The target is a DUF6894 domain-containing protein from Sphingomonas.

Target sequence: MPRFYFHTETDVRVTDTDGQEFGSYEDARREAIQTCEQMMKDAAVAFWGSRPWNVSVTDETGLILWKIYIDGQTSAAGRSLEPRIAGSDPDPDRPTIL

Starting minibinder sequence: LHKMSPKDGYLFLHLIALQHLRKARNGKGEAAERRAEHYKVIASLIKEGRVRDAARYLADVLKTYPQDYSEKSIRYVSERIERILL

This is the structural model for those sequences.
């Protein structure tokens, strides 16, 4: 059975040195999706500070077979809702709507 | 030794726990499931800023389940905790 290696990356990287055998490539791709689901569930609070996330699936030689990229974007409107960050933003004159 | 932020330590431990969960799902390994649970607890304590409690928990886990951890695994996790405490 072919062996697949599941590498995960945020602003840190965890390499899979053991790998795992699957009966089909469809099963390995489904496992990669499950990995993404679990990352989002368990570490969601860290996403915006560590994005983008990715899961890379390789063969034994390190050839990338599939890559799943998890990212998000903040619009200008969304950014105006963020709490103050050290430096020049946010605009202190912007009214707070209750 | 380079200092590691608590956030990076938390993410690292969650990603390691996911590797062990994958092994448990596909290999039916109780030891892998325990390791994943232990790493998730450590990650949660670090996320809460309770890094010394995480170190204490790891020490207790290693006393209770010595058969589940290799010397290399122990060093790998304890080094991350030490780097956060720097």
């Amino acid at each position: 059975m072919p062996r697949f290696y599941f590498h995960t990356e945020t602003d840190v990287r965890v390499t899979d040195t053991d790998g795992q055998e699957f009966g089909s490539y469809e099963d390995a791709r489904r496992e990669a999706i499950q990995t993404c689901e679990q990352m989002m569930k368990d570490a969601a609070v860290a996403f915006w500070g560590s994005r983008p996330w990715n899961v890379s699936v390789t063969d034994e030689t390190g050839l990338i077979l599939w890559k799943i990229y998890i990212d998000g974007q903040t619009s200008a409107a969304g950014r105006s809702l963020e709490p103050r960050i050290a430096g020049s933003d946010p605009d202190p004159d912007r009214p707070t709507i209750l | 030794l380079h200092k590691m932020s608590p956030k990076d330590g938390y993410l690292f431990l969650h990603l390691i726990a996911l590797q062990h969960l994958r092994k448990a799902r596909n290999g039916k390994g109780e030891a892998a499931e325990r390791r994943a649970e232990h790493y998730k607890v450590i990650a949660s304590l670090i996320k809460e800023g309770r890094v010394r409690d995480a170190a204490r928990y790891l020490a207790d886990v290693l006393k209770t389940y010595p058969q589940d951890y290799s010397e290399k695994s122990i060093r790998y996790v304890s080094e991350r905790i030490e780097r956060i405490l720097l």

All structures here are computed, and every statement about binding rests on a prediction rather than a measurement.

## Design 1: four positions in helix 1

The first design combines Asp8Ser, Leu18Thr, Arg25His and Asn26Tyr. In the starting binder, Asp8 rests on target Val12 near the like-charged Asp11, and Leu18 lies against target Gln38 and Met39. Arg25 forms a salt bridge with target Glu31, while Asn26 hydrogen-bonds to that glutamate and touches target Gln20.

The variant looks like a worse binder in the prediction, so the starting sequence remains the working design. No reliable binding geometry emerges. Losing a hydrophobic contact and both partners of Glu31 could be responsible, but the mutations cannot be judged separately.

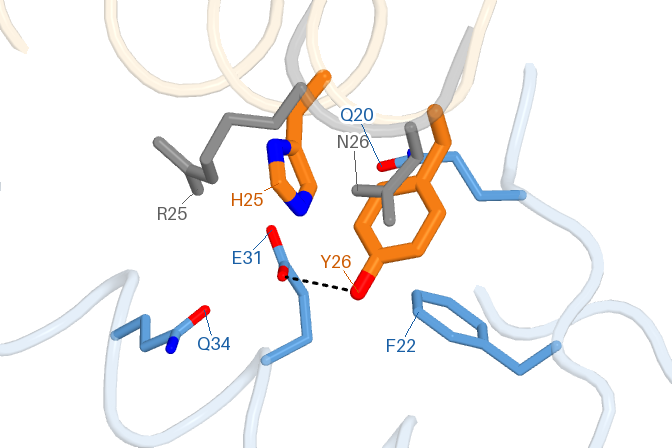
Asn26Tyr and Arg25His near target Gln20, Phe22, Glu31 and Gln34, with old side chains in gray, new ones in orange and target residues in blue. Each close-up shows one of several predicted models, with close polar atoms joined by dashes; a bond that most other predictions lack is treated as absent in the text.

## Design 2: position 14

His14Asn replaces a helix 1 histidine that lies against target Asp42. After this mutation, the predicted affinity is higher, and the variant becomes the working design.

Asn14 contacts target Ala43 instead. Binder Tyr10, Leu11 and Gln19 also gain contacts with target Val45, Thr10 and Val14, respectively, suggesting that the smaller side chain lets the helix settle more comfortably.

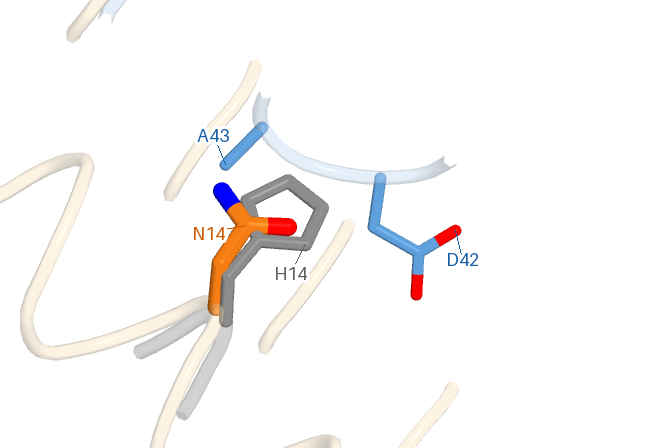
His14Asn beside target Asp42 and Ala43.

## Design 3: position 15

Leu15Gly removes a helix 1 side chain that sits against target Thr8, Val14 and Met39. Binding is predicted to improve, and Gly15 is carried forward with Asn14.

The glycine only grazes target Thr8 and Val14, and binder Phe12, Asn14 and Gln19 each lose a contact. Farther along, however, binder Arg22 gains a hydrogen bond to the backbone of target Gly19, and binder Asn26 reaches target Phe22. Glycine usually costs helix stability and hydrophobic burial, so the leucine may have been keeping the helix from seating well.

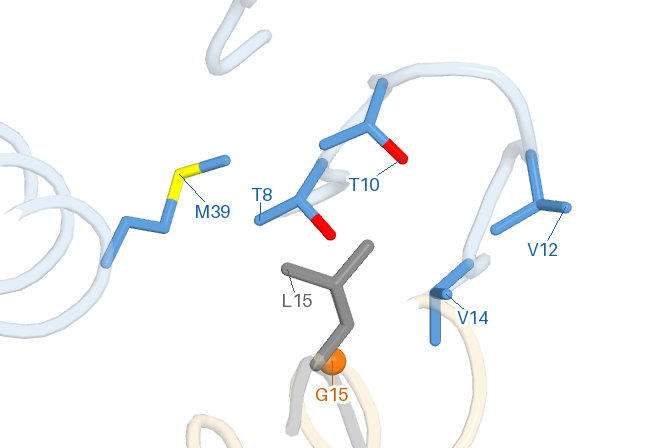
Leu15Gly among target Thr8, Thr10, Val12, Val14 and Met39.

## Design 4: histidine at position 72

Lys72His changes a helix 4 residue that hydrogen-bonds to target Thr17. When it is modeled, the complex is essentially unaffected, and design 3 remains the working design. His72 makes no persistent contact with the target, which suggests that the lysine's hydrogen bond contributes little.

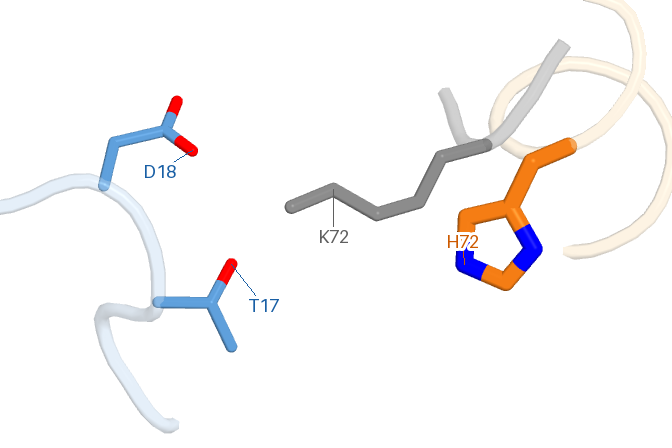
Lys72His near target Thr17 and Asp18.

## Design 5: arginine at position 72

Lys72Arg replaces the same partner of target Thr17 with another long, positive side chain. This binder is predicted to hold the target about as well as the working design, and it is not adopted. Arg72 preserves the hydrogen bond, but keeping it appears to matter no more than losing it did.

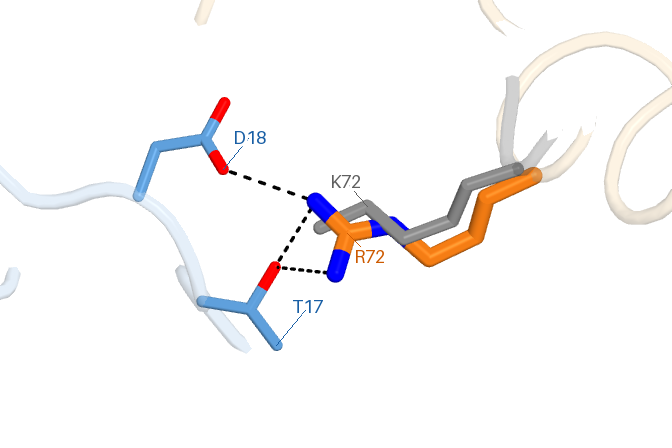
Lys72Arg near target Thr17 and Asp18.

## Design 6: positions 35, 69, 72 and 73

This design combines Arg35His in helix 2, Tyr69Phe in a loop, and Lys72Ala and Ser73Thr in helix 4. Of the original residues, only Lys72 has a lasting contact, its hydrogen bond to target Thr17. We would expect much stronger binding from this variant, and all four mutations enter the working design.

Thr73 hydrogen-bonds to target Thr17 and Asp18 and also packs against Asp18. Phe69 and Ala72 merely brush that target loop, and His35 makes no regular contact. In helix 1, Leu11 gains target Val12 and Ser50, Phe12 regains target Val14, and Asp8 is no longer close to target Asp11. Binder Tyr10 loses target Val45, and binder Lys40 loses its salt bridge to target Asp42. Threonine's extra methyl group may hold its hydroxyl in a useful position, although no variant isolates this mutation.

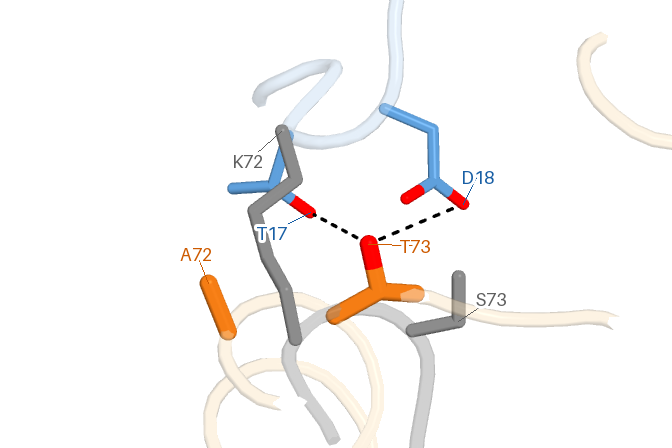
Ser73Thr and Lys72Ala near target Thr17 and Asp18, with the old binder laid onto the new pose.

## Design 7: positions 2, 20, 32 and 72

His2Glu, His20Asn, Ala32Gly and Ala72Lys are introduced together. The first three positions, in a loop, helix 1 and helix 2, have no stable target contacts, and Ala72 grazes target Thr17. The variant looks neither better nor worse in the prediction, so design 6 is retained.

Lys72 rests against target Thr17, while the other three remain uninvolved. Restoring lysine without evident cost suggests that Ala72 was not the main source of the preceding gain.

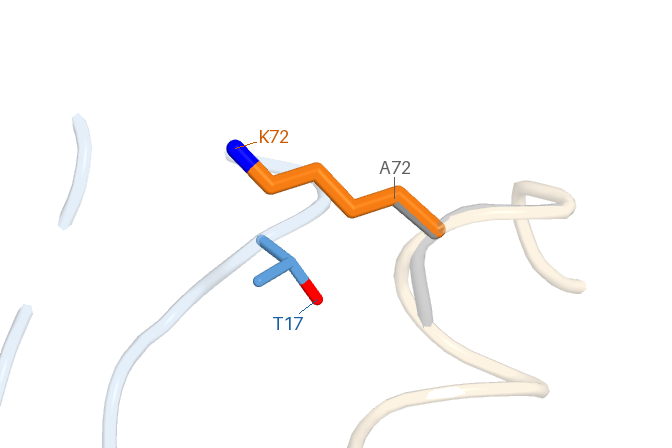
Ala72Lys beside target Thr17.

## Design 8: position 70

Ser70Lys alters a loop residue that hydrogen-bonds to target Asp18 through both its backbone and its side chain. The computed affinity is lower after this mutation, which is discarded.

Lys70 forms a salt bridge with target Asp18, but the serine's hydrogen bonds disappear. A flexible charge pair probably positions the loop less precisely than a short hydroxyl side chain does. More distant contacts shift too: binder Leu11 loses target Val12 and Ser50, binder Tyr39 loses its hydrogen bond to target Gln38, and binder Asp8 again approaches target Asp11.

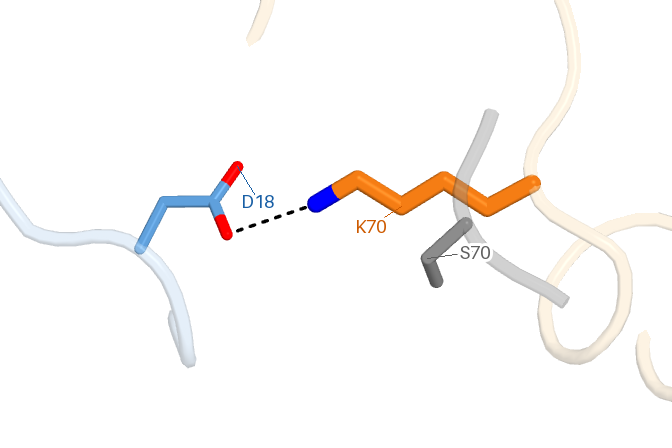
Ser70Lys beside target Asp18, with the old binder laid onto the new pose.

## Design 9: position 60

Asp60Asn neutralizes a helix 3 residue with no sustained target contact. Predicted binding is greatly weakened, and Asp60 is kept.

Asn60 does not engage the target either, yet binder Leu11, Tyr39 and Asp8 shift as they did in design 8. Local contacts do not explain the result, though an indirect effect on the binder's own structure is possible.

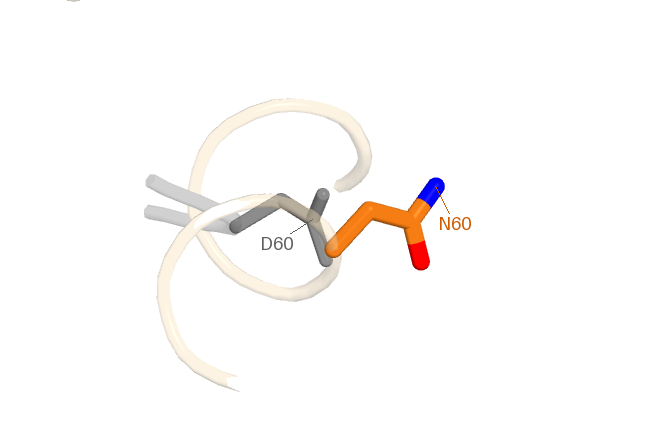
Asp60Asn, with the old binder laid onto the new pose and no target residue close enough to be drawn.

## Design 10: position 8

Asp8Phe places an aromatic ring in helix 1 where aspartate touches target Val12. The modeled complex is about as stable as before, and the working design is unchanged.

Phe8 lies against both target Asp11 and Val12. The ring may gain little from covering a charged neighbor, and the aspartate it replaces was already clear of that like charge.

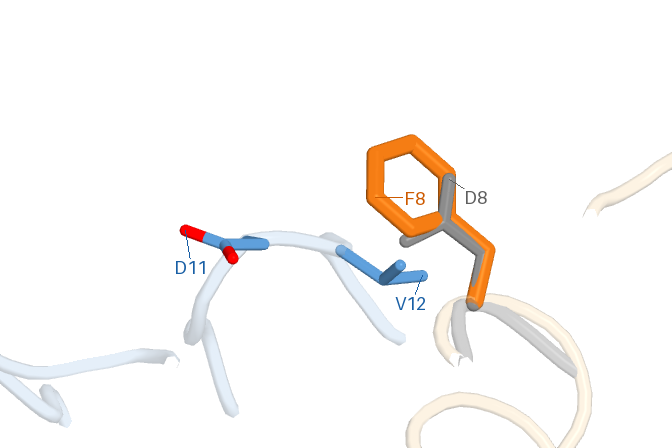
Asp8Phe beside target Asp11 and Val12.

## Design 11: positions 10, 12, 18 and 72

The mutations here are Tyr10Ala, Phe12Val, Leu18Val and Ala72Gln. In helix 1, Tyr10 covers target Ala43 and Ala46, Phe12 meets target Val14, and Leu18 meets target Gln38 and Met39. Ala72 just reaches target Thr17. This binder is predicted to adhere less well than the working design and is set aside.

Ala10 has no lasting contact, and Val18 touches target Thr35 and Gln38 but not Met39. The binder's new Val12 contacts target Val12 and Val14, and Gln72 rests on target Thr17. Binder Leu11 and Ile16 also lose packing. Shrinking three side chains probably thins the hydrophobic face of helix 1, although their individual shares are unknown.

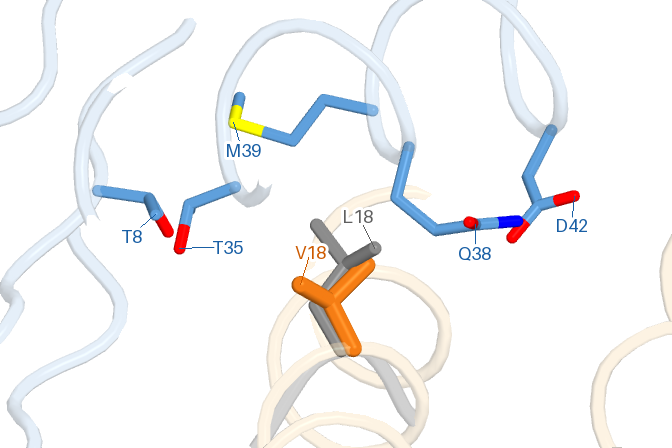
Leu18Val among target Thr8, Thr35, Gln38, Met39 and Asp42.

## Design 12: position 12

Phe12Ala removes the helix 1 ring that contacts target Val14. We would expect weaker binding than the working design's, so Phe12 stays.

Ala12 scarcely reaches target Val12 and Val14, and the shifts at binder Leu11, Tyr39 and Asp8 recur. A methyl group seems too small to cover this nonpolar patch.

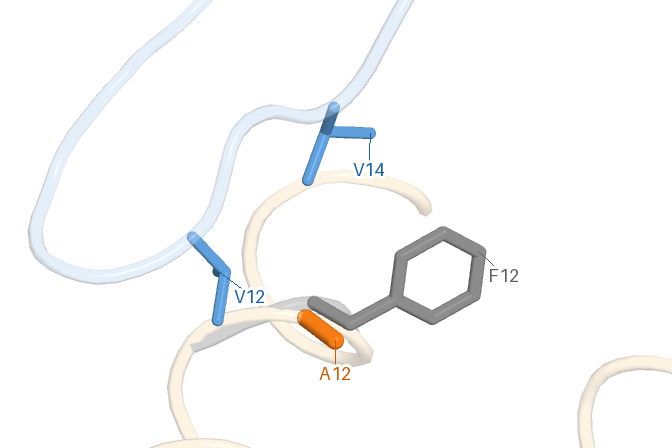
Phe12Ala near target Val12 and Val14.

## Design 13: positions 15, 70, 72 and 73

Gly15Leu, Ala72Lys and Thr73Ser restore starting residues, accompanied by Ser70Thr. Gly15 lightly touches target Thr8 and Val14, and Ala72 lightly touches target Thr17. Ser70 and Thr73 both hydrogen-bond to target Asp18, with Thr73 also bonding to target Thr17. The variant looks like a much worse binder in the prediction and is not pursued.

Leu15 again meets target Thr8, Val14 and Met39, while binder Leu11 exchanges its three target partners for Ala46. Lys72 only skims target Thr17, and neither Thr70 nor Ser73 holds a contact despite retaining a hydroxyl. The result is consistent with crowding at position 15 and a lost grip on Asp18, but cannot distinguish between them.

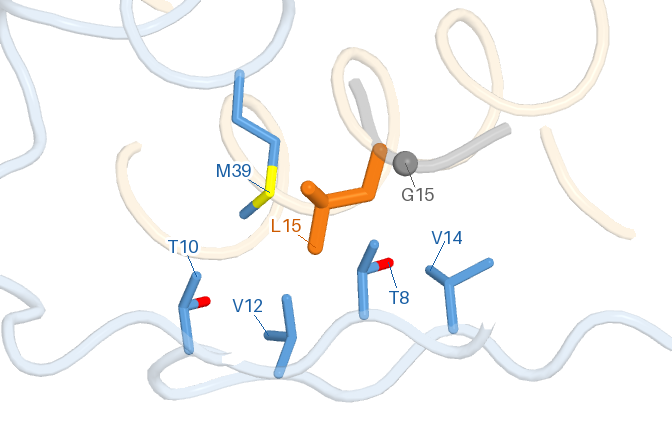
Gly15Leu among target Thr8, Thr10, Val12, Val14 and Met39.

## Design 14: position 11

Leu11Ala shortens the helix 1 side chain nestled against target Thr10, Val12 and Ser50. After this mutation, the predicted affinity is far lower, and Leu11 is retained.

Ala11 makes only glancing contact with target Thr10, Asp11, Val12 and Val14. Binder Phe12, Lys23 and Tyr39 each lose an interaction as well, suggesting that the leucine's bulk anchors more than its immediate surroundings.

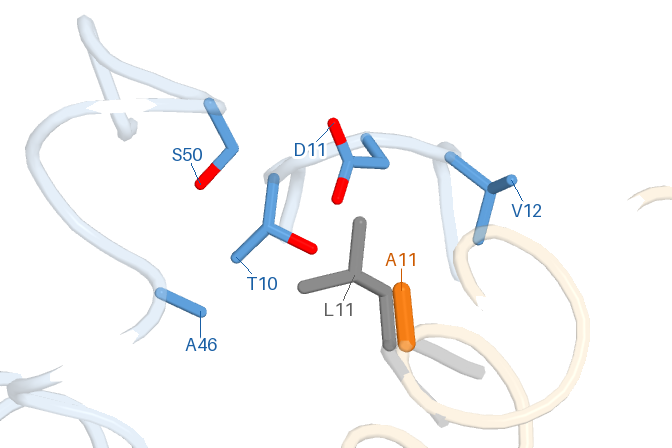
Leu11Ala among target Thr10, Asp11, Val12, Ala46 and Ser50.

## Design 15: position 39

Tyr39Leu replaces a helix 2 residue that hydrogen-bonds to target Gln38 and Asp42. The modeled complex is strongly destabilized, leaving the working design in place.

Leucine is shorter, lacks a hydroxyl and makes no consistent contact. Binder Lys40 pairs with target Asp42 instead, while binder Leu11 loses packing and binder Ser70 loses its backbone bond to target Asp18. The tyrosine probably helps orient the whole binder in a way that this salt bridge cannot.

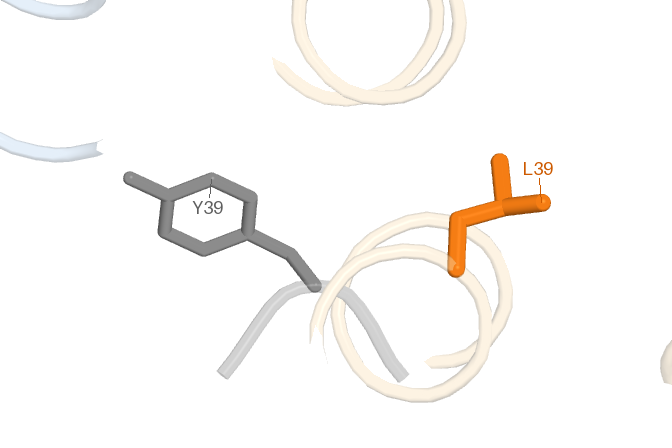
Tyr39Leu, with the old binder laid onto the new pose and no target residue close enough to be drawn.

## Design 16: positions 11, 12, 21 and 69

This design combines Leu11Glu, Phe12Trp, Leu21Thr and Phe69Arg. In helix 1, Leu11 contacts target Thr10, Val12 and Ser50, Phe12 contacts target Val14, and Leu21 contacts target Gln38. Phe69 brushes target Asp18 from its loop. The variant is predicted to bind far less well than the working design and is dropped.

The binder shifts on the target. Glu11 hydrogen-bonds to target Thr10 and the backbone of Asp11, but sits near that aspartate's negative charge. Trp12 only grazes target Val12 and Val14, Thr21 still meets target Gln38, and Arg69 finds no steady partner. Binder Gln19 and Arg22 lose their hydrogen bonds to the backbone of target Thr15 and Gly19. Burying a charge in place of Leu11 is a plausible cause, though it is not isolated.

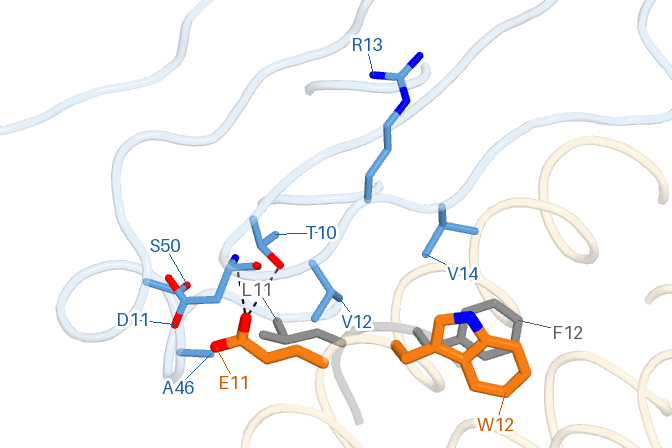
Leu11Glu and Phe12Trp among target Thr10, Asp11, Val12, Arg13, Val14, Ala46 and Ser50.

## What the target wants from a binder

Design 6 is the best overall, carrying His14Asn, Leu15Gly, Arg35His, Tyr69Phe, Lys72Ala and Ser73Thr. It is predicted to bind far better than the starting design, with a confidently modeled interface.

Final sequence: LHKMSPKDGYLFLNGIALQHLRKARNGKGEAAERHAEHYKVIASLIKEGRVRDAARYLADVLKTYPQDFSEATIRYVSERIERILL

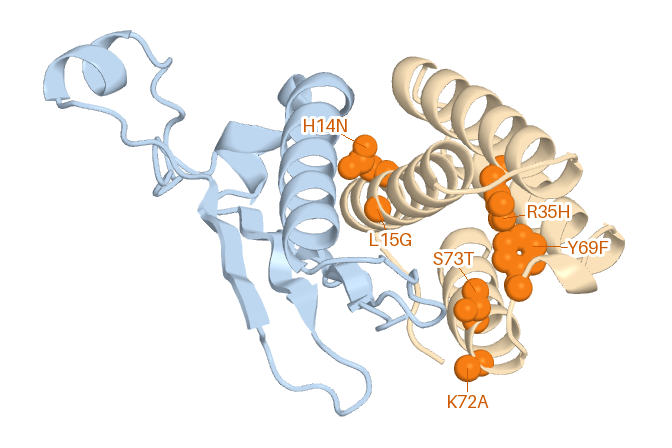
The final complex, with the target in pale blue, the binder in pale orange and side chains that differ from the start as orange spheres.

The predictions favor a helix 1 with large hydrophobic residues beside small ones. Leu11 and Phe12 cover the target loop around Thr10, Val12 and Val14, while the small Asn14 and Gly15 appear to leave room for the helix to seat. Tyr10 and Leu18 face the target's helical residues, though both were changed only alongside other mutations.

Polar contacts complete the modeled interface. Binder Tyr39 bonds to target Gln38 and Asp42, and binder Ser70 and Thr73 grip target Asp18. Binder Lys7, Arg22, Lys23 and Arg25 pair with target Asp11, Asp16, Asp18 and Glu31, respectively, while binder Gln19 and Tyr76 bond to the target's loop backbone. None of these last six was tested alone.

Position 72 appears permissive, and position 8 accepts aspartate or phenylalanine. The predictions argue against alanine at 11 or 12, leucine at 15 or 39, lysine at 70 and, less certainly, a negative charge at 11. They also favor keeping Asp60, even though it has no steady contact with the target.